# Design review: a nanobody against isomerase mll1393

Target, the uncharacterized isomerase mll1393 of Mesorhizobium japonicum: MQTRNYLLYDVFTTERLAGNPLAVVLDCKGLDTIAMQAIAREFNLSETVFVLPPDNPKHKNRIRIFTPDYEMPFAGHPTVGSAIALAELAGESGAGIFVLEENIGPVRCAVSRHDGAAFAEFDLAKLPEPLQLEADPQAIGAALGLAPHEIGFENHRVAFWSAGVPYVTIPVANLEAAGRIRLDNQAWSELAPRKSEWAFASPYVYCRETVNHESAFHVRMIVPGTPSYEDPATGSAAAAFAGAIMHFDAPTDGISQLWIEQGLEMGRPSRIRLELTVQGGKLASARIGGHAVKVADGKLFI

Starting nanobody (VHH): ELQLVESGGGLVQAGGSLTVSCAASGFRFNRYAMGWSRQAPGKERELVAGISYGGSTYYADTVKGRFTISRDNAKNTLYLQMNSLKPEDTAMYYCARDNYGRDDFSEFDYWGQGTQVTVSG

Co-folded model of the target and the binder:
């Protein structure tokens, strides 16, 4: 009987029992892909991370990221959560930079303390790009159960953006409108653009009005399906959303740091930090970051 | 009204071939990934084959090289060509529409009533 130690972290939060949960399985040399997938299915979280020795000895570790059903090449909250978990295991309390090897390639992570809690961030491998959206914005609003006047604010309009995973970015008037959305899956399936040849893109709903005064935006991300479900904190969507922010808000040259609140309506409050570096009116680079907090640890008997 | 209606099942000798089809209506067929699942008596339903709206295919290991999934978007019809049939292929075959929300082909949101395939010998 072999055992593996694991950690449970809540990511994009300073508070336990909020954010996006992550399992981190330690010392995974000798586990094959079938075993990793079975363990990820056992945890049944959005993602489970498996920690391996790095191929390059100058790197911190290699990690593999699994949903309950398949392996991912990269994912945002697993990267943030793993960076923090590994730094804390090493007894590292100060600022540090290291590389996590992921299937997409090496990911440079900065770990620090921010507001008295562990914080990590990484550079986006791809900057957001606009995609063509054929769907009528009023039809999109109706698929969310909203009236035409509730779609949009200021100069923000419905758009389609990707920094790897595409999202339909949907401005809504205020918190009250955001709180009332209810995805009509059939209507969505008739009008949604594709995120892949297998699946439709997800709606990413946002407004300027926020619950926390420190937040720049309040967002909700609904995964279509029967049933649909809401994700508490979606790093890939925040990366795509950086394109909408650049396009509609046109931040001035320099470094801007924005907090995006998510997951409040579903009872898992989360905060994602988006850092934008703007040069010559264009996005030169971006970072996704956030806090994470340890919730539990244990042993797997496998 | 959304409907998936399978046809073409029947009794066939081991080593034989059979094509089952599924007529779809009540939704925009060409916008969905589609699949075939099967259920033998006393067993759980299992995924047999899938096809994306762009034509990419997936096959369970138990049917690779023997079965071919295809679609005709103009006729809103899904097909499964089954060759080199074995007694263990005996099952009710269900047409299904893929459920949103995953990048891989793992869930279905609507099912047909099924068509029986029985392989003797």

The site comprises a target helix carrying S189 and E190, the following loop from A192 to F200, a second loop from V223 to Y229, and a third bearing D69 and Y70. The binder's CDR1 meets the helix, CDR2 lies against target R194, E197 and W198, and CDR3 reaches all three loops. Numbering is sequential along each chain and follows no antibody scheme.

All structures and changes in binding here are computed, not measured. Each mutant is made from, and compared with, the best design so far, called the baseline.

Mutant 1. The predicted effect of I51->Y, in CDR2, is strongly unfavorable for binding. The isoleucine only grazes target W198, and with tyrosine the binder has no reliable placement on the target. So slight a contact hardly explains the loss. This position usually faces into a nanobody's core, so the larger ring may disturb the support for CDR2.

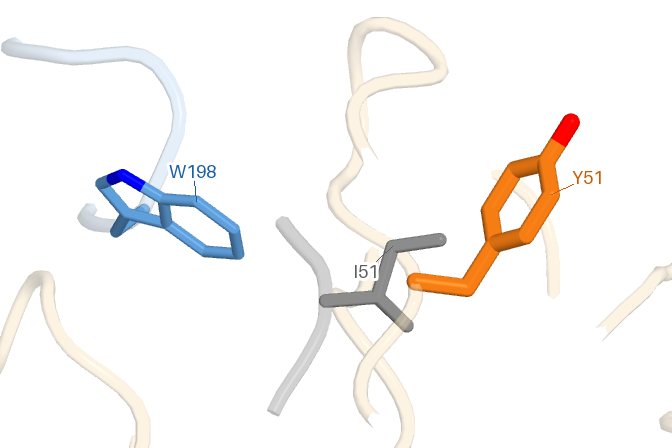
Binder substitution I51->Y is shown near target W198, with the old side chain in gray, the new one in orange and the target in blue. Only one of the repeated predictions is pictured each time, with dashes for its possible hydrogen bonds; the text follows the consensus of the predictions, so the two can differ.

Mutant 2. With E107->Q in CDR3, modelled binding holds about steady. The glutamate has no lasting contact, whereas glutamine lies against target D69 and hydrogen-bonds to it. Binder D103 gains packing with target K195 and A199, but binder Y100 loses it with target S189 and P224. The gains and losses may cancel, and the baseline stands.

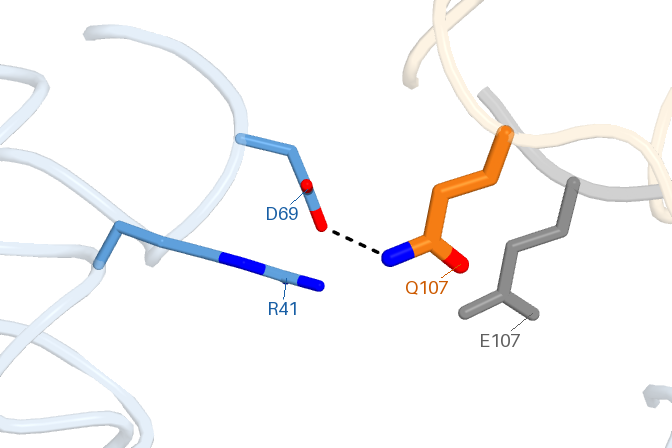
Binder substitution E107->Q is shown with target R41 and D69.

Mutant 3. E107->R is a predicted improvement. Where glutamate has no steady partner, arginine just brushes target D69. Binder G101 gains a hydrogen bond between its backbone and that of target F200, while binder Y100 loses its packing with target S189 and P224, and binder D109 with target T226. Since merely removing the negative charge makes little difference, the benefit plausibly comes from placing a positive one near the target's aspartate. This mutant becomes the baseline.

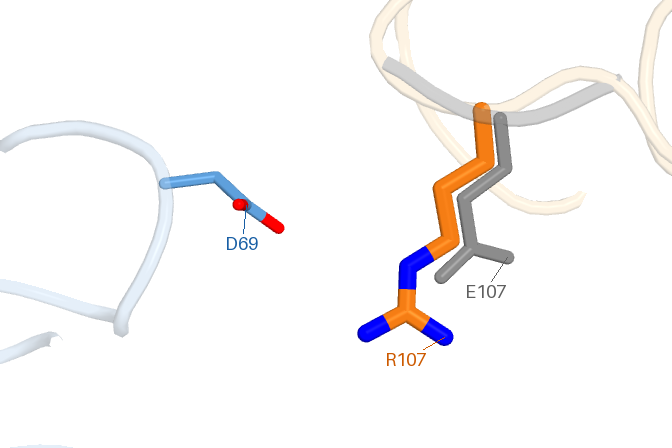
Binder substitution E107->R is shown with target D69.

Mutant 4. When R102->L is applied in CDR3, binding is expected to weaken sharply. The arginine rests against target V223 and P224 and hydrogen-bonds to the backbone of target P227; the leucine mutant settles into no convincing bound arrangement. Leucine is shorter and has no side-chain hydrogen-bond donor, which suggests that hydrophobic packing alone does not satisfy this target loop. R102 stays.

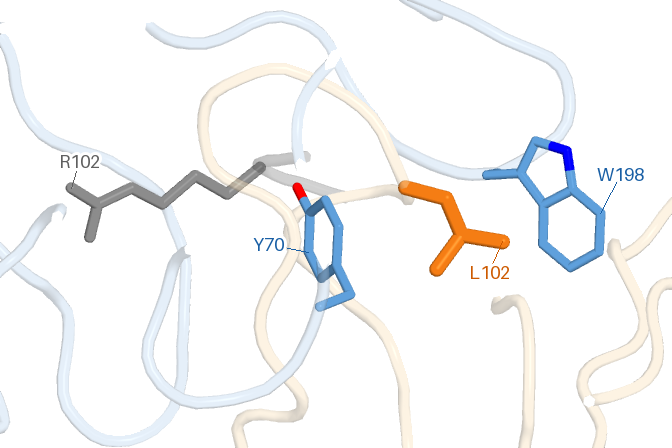
Binder substitution R102->L is shown with target Y70 and W198, with the old binder laid onto the new pose.

Mutant 5. G26->H/S106->H is predicted to weaken binding. Position 26, in CDR1, has no stable contact as either residue. In CDR3, H106 keeps the serine's packing against target D69 and adds a hydrogen bond to it. However, the binder shifts: its R31 gains contacts with target E190 and L191, while its N99 loses target G225 and T226 and its Y100 loses target N185. That movement may outweigh the new bond, though neither substitution can be blamed alone. Both are dropped.

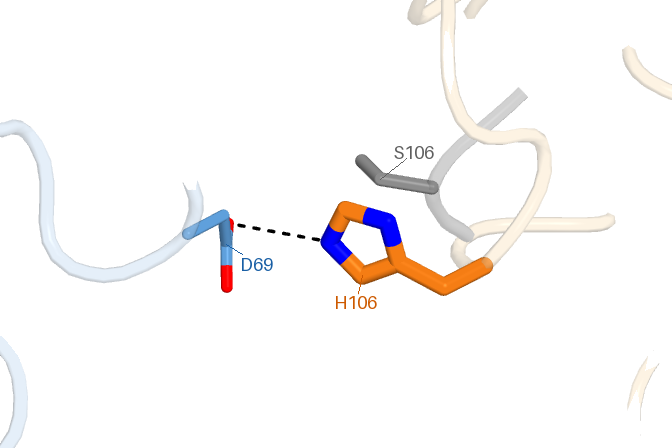
Binder substitution S106->H is shown with target D69.

Mutant 6. Introduced at the base of CDR2, G50->Y gives a predicted affinity that is severely compromised. Glycine sits just within reach of target W198, and with tyrosine the complex can no longer be modelled with confidence. The likely reason is that a ring crowds the space beside the tryptophan, which glycine leaves free. G50 is retained.

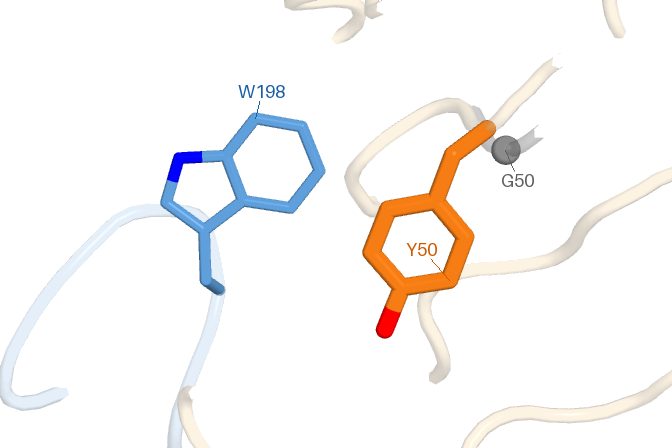
Binder substitution G50->Y is shown with target W198.

Mutant 7. The computed effect of R28->T/S106->P is strongly favorable for binding. In CDR1, arginine meets target E190 through packing, a salt bridge and a hydrogen bond to its backbone; threonine simply hydrogen-bonds to the same residue. Binder position 106 switches its packing from target D69 to W198, and neighboring binder F105 settles against target D69 and Y70. Binder R102 loses its bond to the backbone of target P227. Proline suits an aromatic face and may stiffen CDR3, but the two contributions cannot be separated. Both substitutions enter the baseline.

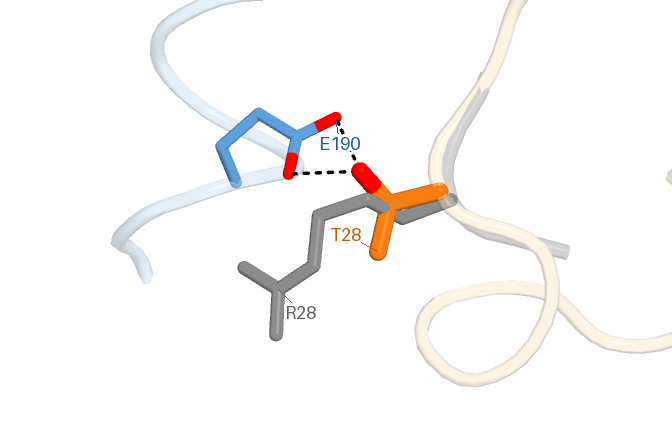
Binder substitution R28->T is shown with target E190.

Mutant 8. With D103->Y in CDR3, modelled binding stays about level. The aspartate sits near target D69, a like charge, while tyrosine only skims target D69, W198 and A199. Hydrogen bonds form from binder Y53 to target R194 and from binder R102 to the backbone of target P227. Against that, binder S52 loses its bond to target E197, and R102 its packing with target P224. Any relief of repulsion seems to be offset, and the baseline is unchanged.

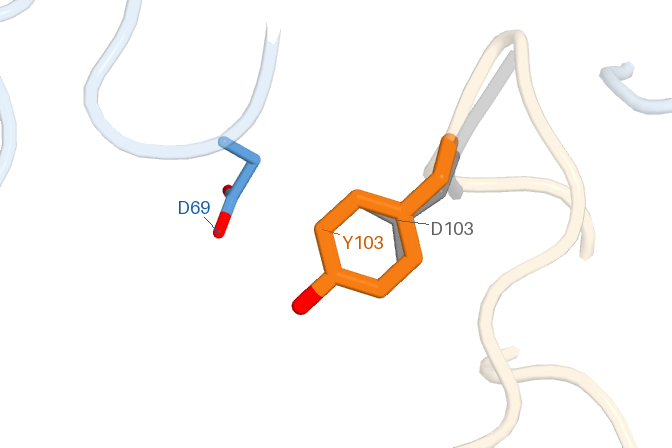
Binder substitution D103->Y is shown with target D69.

Mutant 9. P106->L is a predicted setback. Both residues lie against target W198, but with leucine, binder F105 loses its packing with target D69. New contacts from binder R31 to target E190, and from binder R102 to target P227 and Y229, do not compensate. Hydrophobic contact with the tryptophan is apparently only part of proline's value; its compact shape or restricted backbone probably matters too. P106 stays.

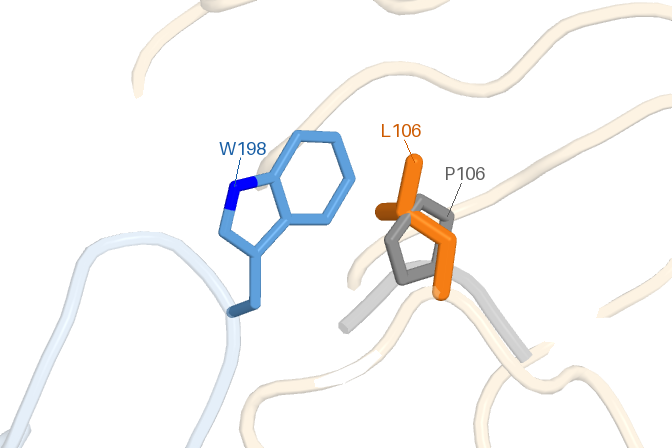
Binder substitution P106->L is shown with target W198.

Mutant 10. When Y53->S/D103->Y is applied, binding is expected to strengthen. In CDR2, the tyrosine's packing against target R194 gives way to a serine that only brushes R194 and E197. Binder Y103 removes the like charge near target D69 and lightly touches target W198 and A199, and binder R102 regains its bond to the backbone of target P227. Because D103->Y alone is neutral on the same baseline, the gain points to Y53->S, by itself or in combination with Y103. The contacts do not explain why the smaller residue helps. Both are carried forward.

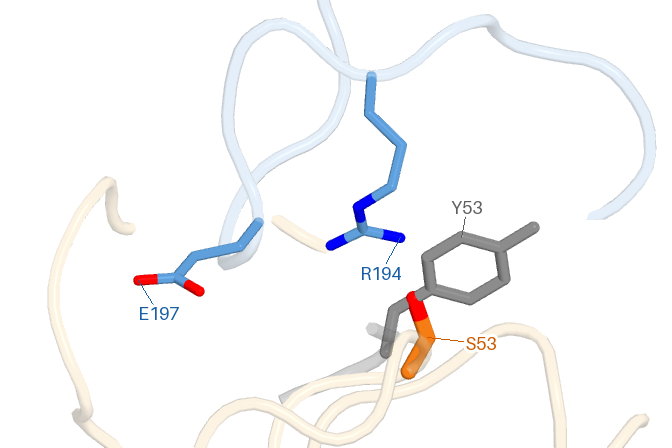
Binder substitution Y53->S is shown with target R194 and E197.

Mutant 11. N99->K/R107->Y, both in CDR3, is predicted to weaken binding greatly. The asparagine fits against target G225 and hydrogen-bonds to both the backbone and side chain of target T226, whereas lysine barely reaches target S189 and T226. Binder R107 forms a salt bridge with target D69 in this baseline, and tyrosine finds no steady partner. Bonds from binder R102 to target P227 and from binder Y110 to target T226 also go, despite added CDR1 contacts with target E190. Each substitution removes a well-matched polar interaction, so either could be responsible. Neither is kept.

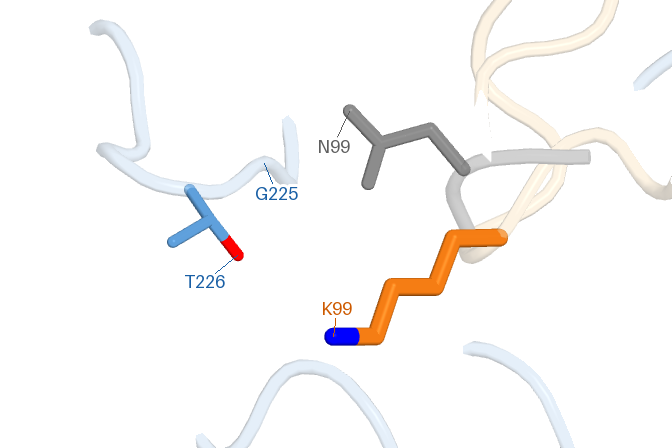
Binder substitution N99->K is shown with target G225 and T226.

Mutant 12. Introduced into CDR3, D98->Y gives a far lower predicted affinity. The aspartate scarcely meets target W198; tyrosine packs against it, but the binder moves. Its R31 and Y32 gain packing on the target helix and F200 respectively, while Y32 loses its hydrogen bond to target S189. Binder N99 also loses target G225 and the backbone of T226. The added bulk seems to displace more useful contacts than it creates, and D98 remains.

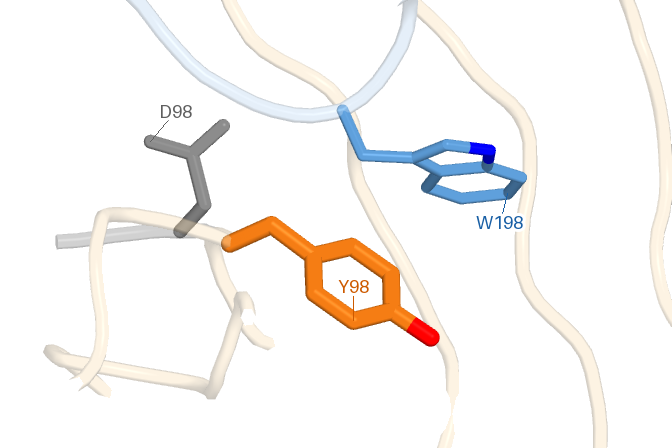
Binder substitution D98->Y is shown with target W198.

Mutant 13. The modelled effect of S53->Y/P106->G is strongly unfavorable for binding. In place of serine's faint contacts, tyrosine packs against and hydrogen-bonds with target R194, S196 and E197. Glycine gives up proline's packing on target W198 and only grazes target Y70. The binder shifts, so that its R31 loses a backbone hydrogen bond to target R194 and their positive charges come close, while its Y100 leaves target N185 and G225. A looser CDR3 is a plausible cause, but the returning tyrosine may share the blame. The baseline stands.

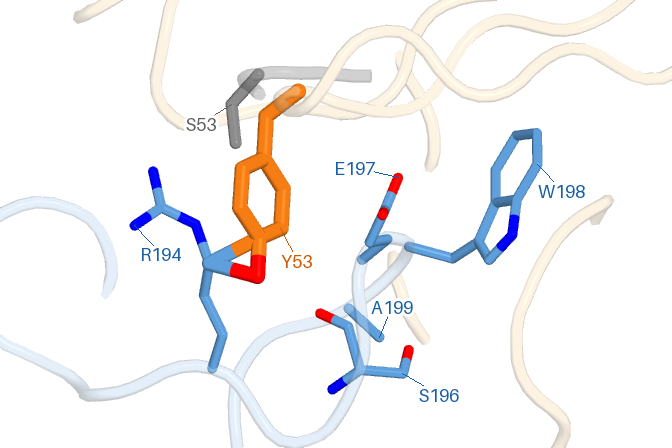
Binder substitution S53->Y is shown with target R194, S196, E197, W198 and A199.

Mutant 14. With G50->F/D104->S, computed binding drops steeply. Phenylalanine presses against target W198, which glycine hardly touches. In CDR3, the aspartate lies along target K195 and hydrogen-bonds to target S196, while serine makes only glancing contacts in that area. Binder Y58 gains a bond to target E197, but binder Y32 loses packing with target S189, and binder R31 nears the like charge of target R194. Crowding at position 50 would agree with mutant 6, although losing an acid beside a lysine may also be costly. Neither substitution is kept.

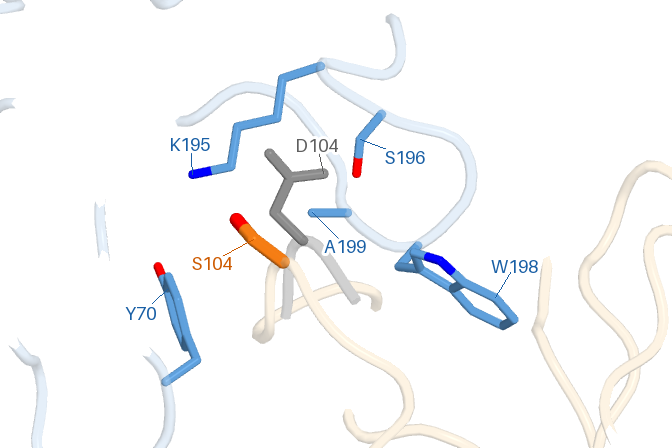
Binder substitution D104->S is shown with target Y70, K195, S196, W198 and A199.

The best design in the series is mutant 10, which carries R28->T/Y53->S/D103->Y/S106->P/E107->R. It ranks far above the start in predicted binding, and its interface is modelled with confidence.

Final sequence: ELQLVESGGGLVQAGGSLTVSCAASGFTFNRYAMGWSRQAPGKERELVAGISSGGSTYYADTVKGRFTISRDNAKNTLYLQMNSLKPEDTAMYYCARDNYGRYDFPRFDYWGQGTQVTVSG

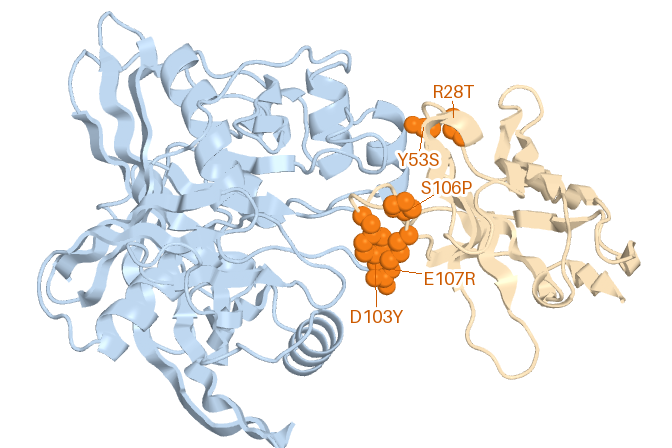
The whole final complex is shown with the target in pale blue, the binder in pale orange and the side chains that differ from the start as orange spheres.

The predictions favor a binder that surrounds target W198 without crowding it. Binder A33, S52, Y58 and P106 supply that packing, with proline preferred over leucine at 106. Beside target D69 they favor a positive side chain, binder R107, with aromatic F105 lying against target D69 and Y70.

The rest of the modelled interface relies largely on hydrogen-bonding side chains. Binder N99, R102 and Y110 bond to the target stretch from P224 to P227, and binder Y100 packs between that loop and the helix. Binder T28, R31 and Y32 hold the region around target S189 and E190. Binder S56 and D104 bond to target E197 and S196 respectively, and binder G101 pairs with the backbone of target F200. Several of these positions are never varied, and support for T28 and the small S53 comes only from paired substitutions.

The predictions argue against aromatic rings at binder positions 50, 51 and 98, and against leucine at 102. Paired substitutions also suggest caution in replacing N99 or D104, or in putting glycine at 106. A new local contact deserves little weight when it shifts the binder and pulls CDR3 away from target G225 and T226.